# Swapping residues in an antibody Fv against ribosomal protein bL21

Target, large ribosomal subunit protein bL21: MYAIVRSGGRQHKVAVGDIVEVDKISTGKVGDTVELSTLLVVDGDAVTSDPWVLAGIKVQAEIVDHHKGQKIDILRYKNKTGYRRRQGHRQQYTAIKVTEIPAAAK

Starting Fv, numbered sequentially along each chain: VH: EVQLVQSGAEVKKPGASVKVSCKASGYTFTGHEMHWVRQAPGQGLEWIGGIDPEYGTAYYRRKFQGRVTMTADTSTSTVYMELSSLRSEDTAVYYCARVSEDEESEVYFLDYWGQGTLVTVSS VL: DVQVTQSPSSLSASVGDRVTITCRSSQSLEDEDYNDSLSWYLHKPGKAPQLLIYDISKRASGVPDRFSGSGSGTDFTLTISSLQPEDFATYYCLQDTKSSMTFGQGTKVEIK

All structures and outcomes described here were predicted by a model, and none was measured.

## VL D96→W

The candidate carrying VL D96→W, in CDR-L3, ranked far lower than its parent sequence, the starting Fv. The aspartate had formed a salt bridge with target K29, whereas with tryptophan the model could not place the antibody with any confidence. Removing the negative charge and introducing a bulky ring could each have contributed.

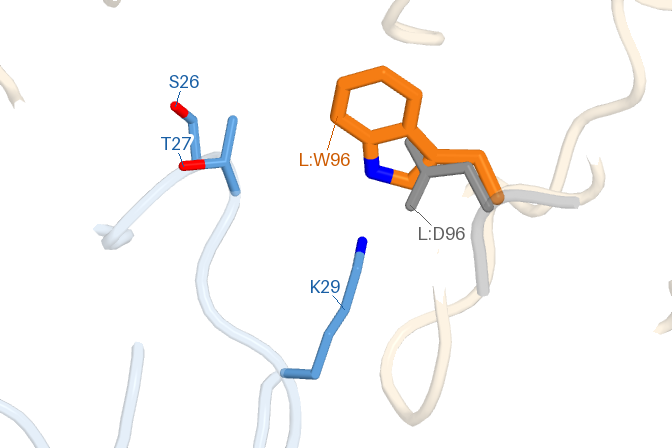
VL D96→W beside target S26, T27 and K29, with the old side chain in gray, the new one in orange and target residues in blue. Here and below, any dashes link polar atoms that lie close in one sampled model; the text follows the consensus of the predictions, so the two can differ.

## VL N35→L

In CDR-L1, the swap VL N35→L lowered the ranking. Asparagine had made a hydrogen bond to target K68, but leucine found no lasting contact. The two side chains are similar in size, so the loss of the polar amide was the likely cause.

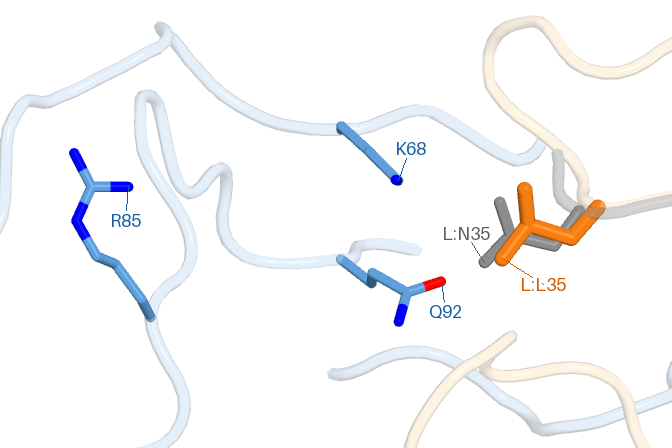
VL N35→L with target K68, R85 and Q92.

## VH A58→I

VH A58→I, in CDR-H2, ranked higher, and this candidate became the parent sequence. Both residues made the same backbone-to-backbone hydrogen bond with target E35, and the differences lay elsewhere. VH Y60 now rested against target T33, VH Q65 traded its packing on T33 for a hydrogen bond, and VL N35 gained a hydrogen bond to target Q92. Isoleucine is β-branched and favors an extended backbone, so it may have steadied this segment alongside the target strand.

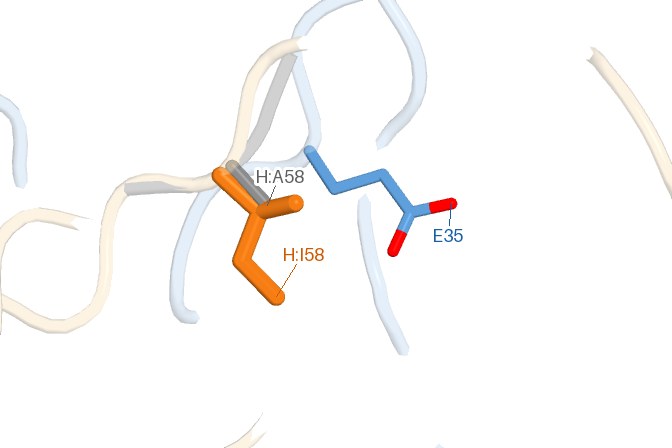
VH A58→I next to target E35.

## VH Y59→L

Next along CDR-H2, VH Y59→L ranked worse than the new parent sequence. Tyrosine had lain against target I25, T27, G28 and V34 and hydrogen-bonded to T27. Leucine touched only target G28 and D32. A smaller hydrophobic side chain apparently could not replace the combination of a broad ring and a hydroxyl.

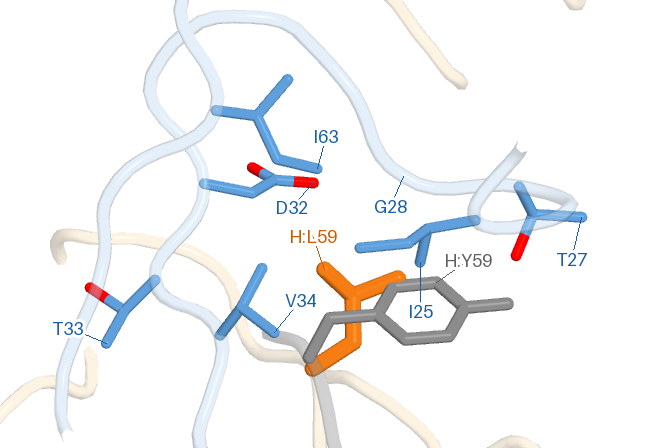
VH Y59→L among target residues including I25, T27, G28, D32 and V34.

## VH Y55→D

By the model, the CDR-H2 swap VH Y55→D made the antibody far less likely to bind. Tyrosine had covered target R6, G8 and G9 and made a backbone hydrogen bond with target S37. The aspartate candidate yielded no reliable arrangement of the complex. Glycines leave the main chain exposed for a flat ring to lie on, a role that probably did not suit a short, charged side chain.

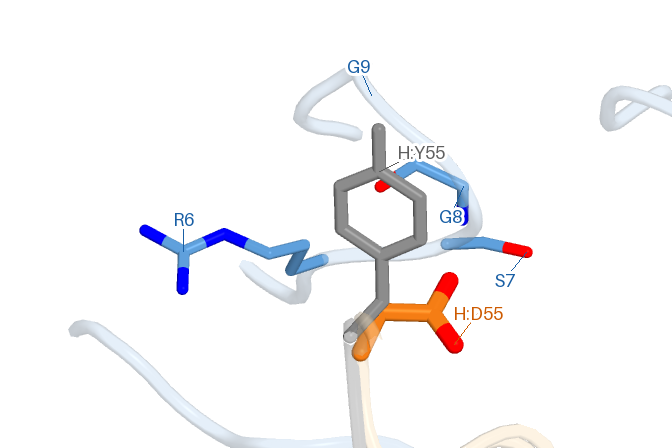
VH Y55→D laid onto the parent sequence's pose, with target R6, S7, G8 and G9.

## VH Y108→Q

The ranking fell with VH Y108→Q in CDR-H3. Tyrosine had packed against target K24, S26 and T27. Glutamine still touched S26 and T27, and added hydrogen bonds to S26 and the T27 backbone, but no longer reached K24. Packing was also lost between VH Y59 and target T27, and between VL K98 and target V30. The new hydrogen bonds seemingly did not make up for the missing aromatic surface.

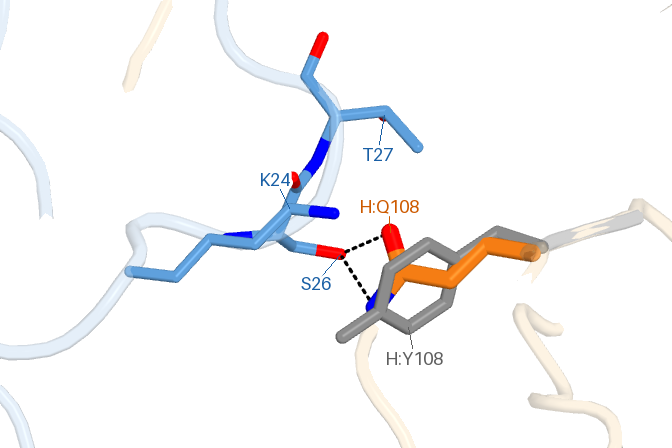
VH Y108→Q beside target K24, S26 and T27.

## VH Y108→R

At the same position, VH Y108→R ranked far worse than the parent sequence. Arginine kept contact with target K24 and T27 but lost S26, and it brought a positive charge close to that of K24. VH Y55 also lost its packing on target R6, as did VH Y59 on target T27 and V34. Repulsion, added to the loss of the ring, could explain why arginine cost more than glutamine.

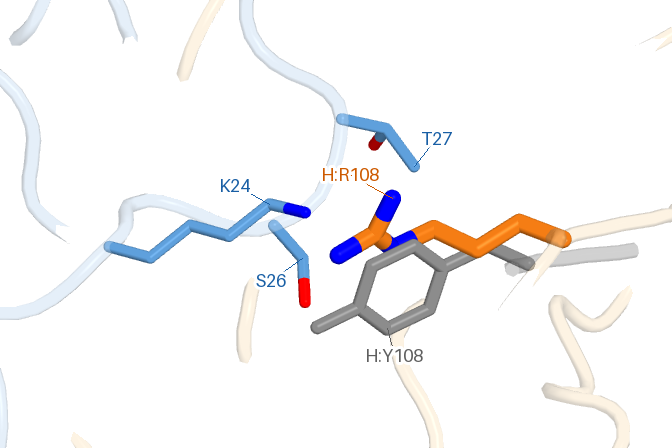
VH Y108→R beside target K24, S26 and T27.

## VH E101→R

The CDR-H3 charge reversal VH E101→R ranked better and joined VH I58 in the parent sequence. Neither glutamate nor arginine touched the target consistently. Elsewhere, VH Y59 gained a hydrogen bond to the backbone of target T27, while VL K98 stopped packing against target V30. These small shifts did not clearly explain the gain.

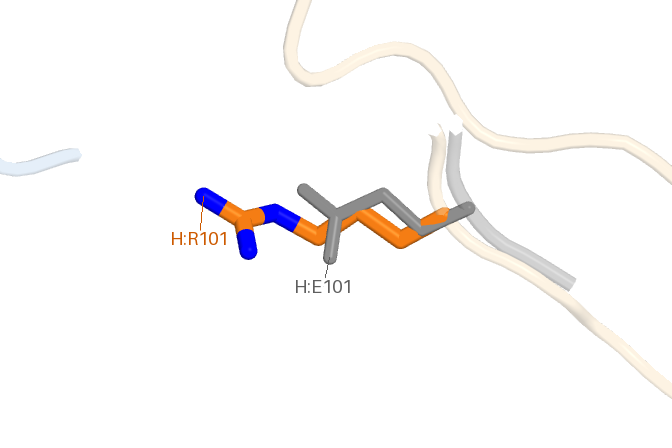
VH E101→R, with no target residue near enough to be drawn.

## VL S99→D

With VL S99→D in CDR-L3, the candidate ranked lower. Serine and aspartate both only grazed target K29 and V30, although VL D33 lost a hydrogen bond to the backbone of target K68. The added acid formed no salt bridge with the nearby lysine, and the local contacts left the decline unexplained.

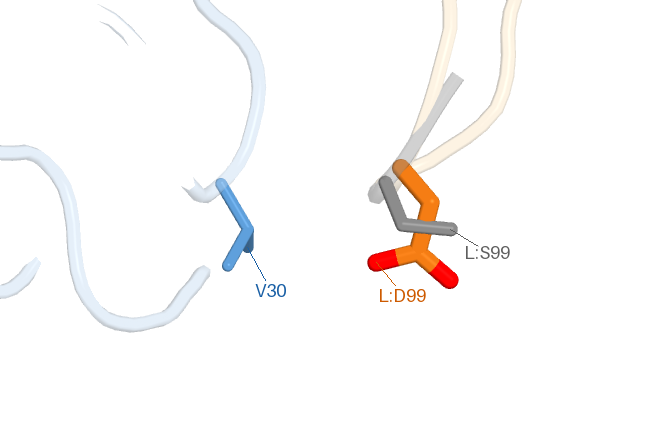
VL S99→D near target V30.

## VL T97→E

VL T97→E, also in CDR-L3, ranked far below the parent sequence. Threonine had made a backbone hydrogen bond with target K29, while glutamate held no stable contact. The neighboring contacts were rearranged too: VH H35 left target T27 for S26, VH E33 bonded to the S26 backbone, VH W47 met T27, and VH Y59 lost its bond to the T27 backbone. This suggested that the target loop had shifted, and that a side chain can matter even when its residue makes only a backbone bond.

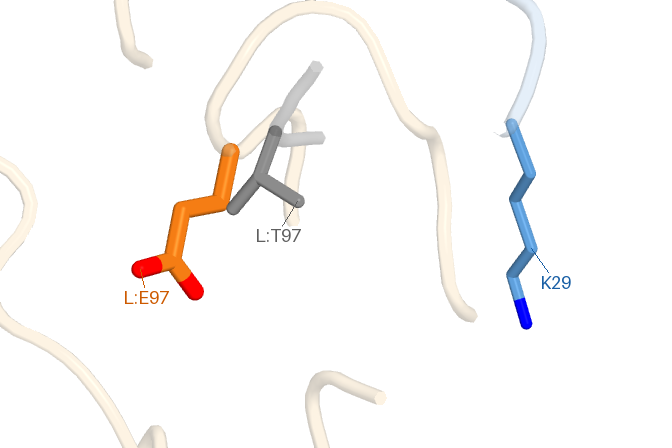
VL T97→E near target K29.

## VL D96→T

The model judged the candidate with VL D96→T far less likely to bind. The salt bridge to target K29 gave way to a glancing contact. VH Y59 and VL M101 each lost a contact with target T27, and VL D33 lost its bond to the target K68 backbone. New packing by VH Q65 and VL K98 did not compensate. Since both small threonine and large tryptophan fared badly here, the missing charge was the simplest shared explanation.

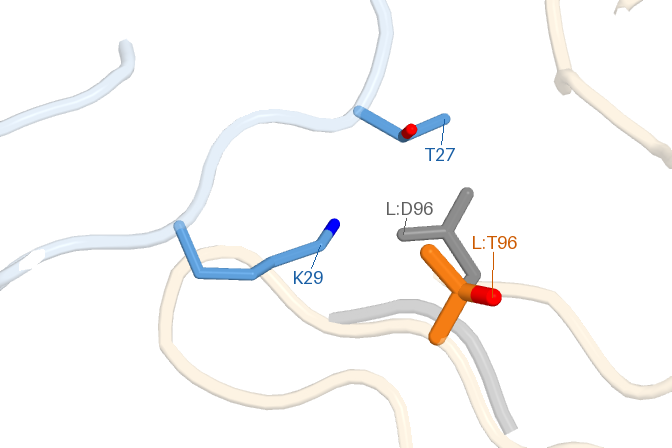
VL D96→T with target T27 and K29.

## VH E33→D

Shortening a CDR-H1 acid through VH E33→D raised the ranking, and the swap was carried into the parent sequence. Aspartate kept the hydrogen bond to target S26 without glutamate's packing against it. Framework residue VH W47 gained contact with target K29, while VH Y59 lost contacts with target V34 and the T27 backbone, and VH E106 lost a hydrogen bond to target H89. The shorter side chain may have let the target loop settle more comfortably, though the mixed changes left this uncertain.

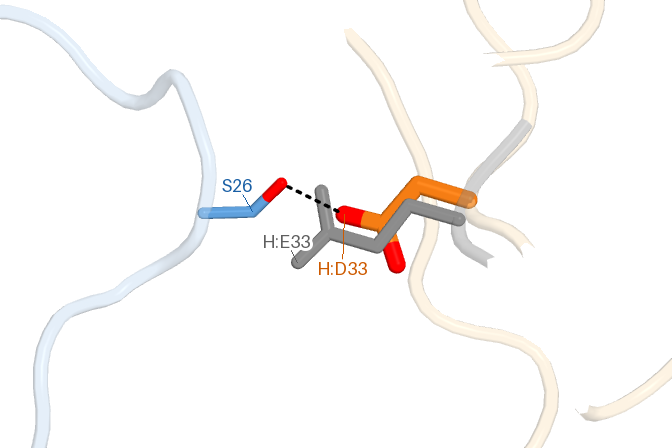
VH E33→D beside target S26.

## VH Y55→N

A far lower ranking followed VH Y55→N in CDR-H2. Asparagine preserved the backbone hydrogen bond with target S37 but gave up the packing on target R6, G8 and G9. Elsewhere, VH I58 gained packing on target E35, and VL D33 lost its bond to the target K68 backbone. Neutral asparagine suffered as aspartate had, which pointed to the absent ring more than to charge.

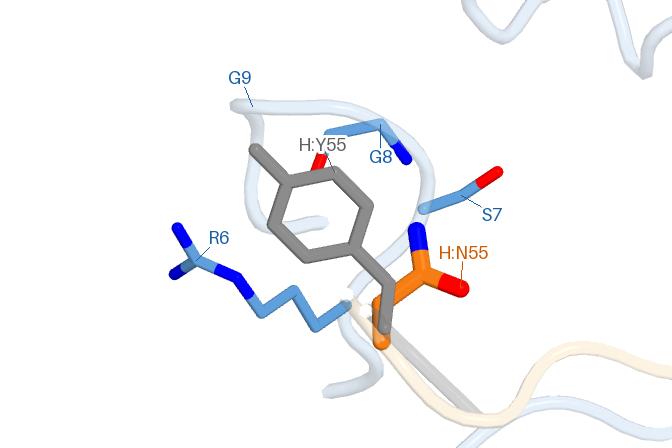
VH Y55→N with target R6, S7, G8 and G9.

## VL E32→R

VL E32→R, in CDR-L1, ranked about level with the parent sequence and was not kept. Glutamate had only brushed target K68 and R90, whereas arginine made a backbone hydrogen bond with K68. VH E106 gained a salt bridge to K68 and VL Y34 a backbone hydrogen bond with target K24, but VL D33 lost contacts with target H67 and K68. The gains and losses may have cancelled out.

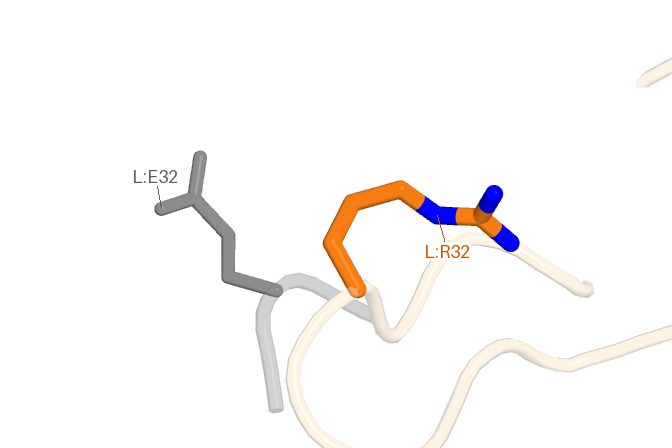
VL E32→R, with no target residue close enough to be shown.

## The final design and what the target wants

The best design combined VH E33→D, A58→I and E101→R. It ranked far higher than the starting Fv, and its interface was predicted with confidence.

Final sequence: VH: EVQLVQSGAEVKKPGASVKVSCKASGYTFTGHDMHWVRQAPGQGLEWIGGIDPEYGTIYYRRKFQGRVTMTADTSTSTVYMELSSLRSEDTAVYYCARVSRDEESEVYFLDYWGQGTLVTVSS VL: DVQVTQSPSSLSASVGDRVTITCRSSQSLEDEDYNDSLSWYLHKPGKAPQLLIYDISKRASGVPDRFSGSGSGTDFTLTISSLQPEDFATYYCLQDTKSSMTFGQGTKVEIK

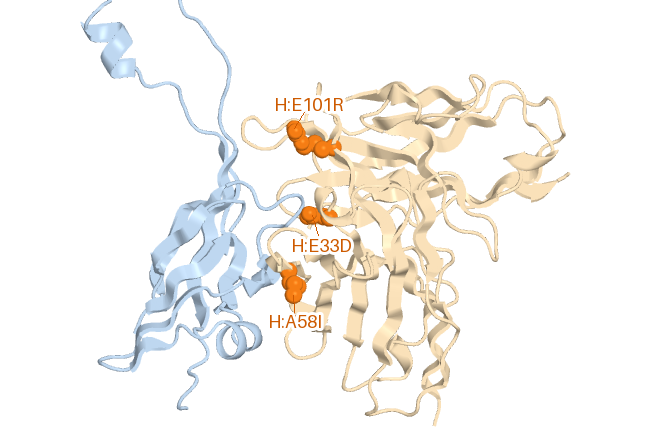
The whole final complex, with the target in pale blue, the binder in pale orange and side chains that differ from the start as orange spheres.

The predictions favored a close hold on the target loop from K24 to V30. Target K29 called for an acid at VL 96, with threonine retained at VL 97. Tyrosines were preferred at VH 59 and VH 108, around target T27, and at VH 55, over target R6, G8 and G9. Polar asparagine suited VL 35, facing target K68, and the shorter acid suited VH 33, facing target S26. The model also preferred isoleucine at VH 58, beside the target strand, and arginine at VH 101, for no evident reason.

By these predictions, a binder should avoid replacing those tyrosines with smaller side chains, removing the acid that pairs with target K29, placing a positive charge at VH 108 near target K24, or adding acids at VL 97 or VL 99.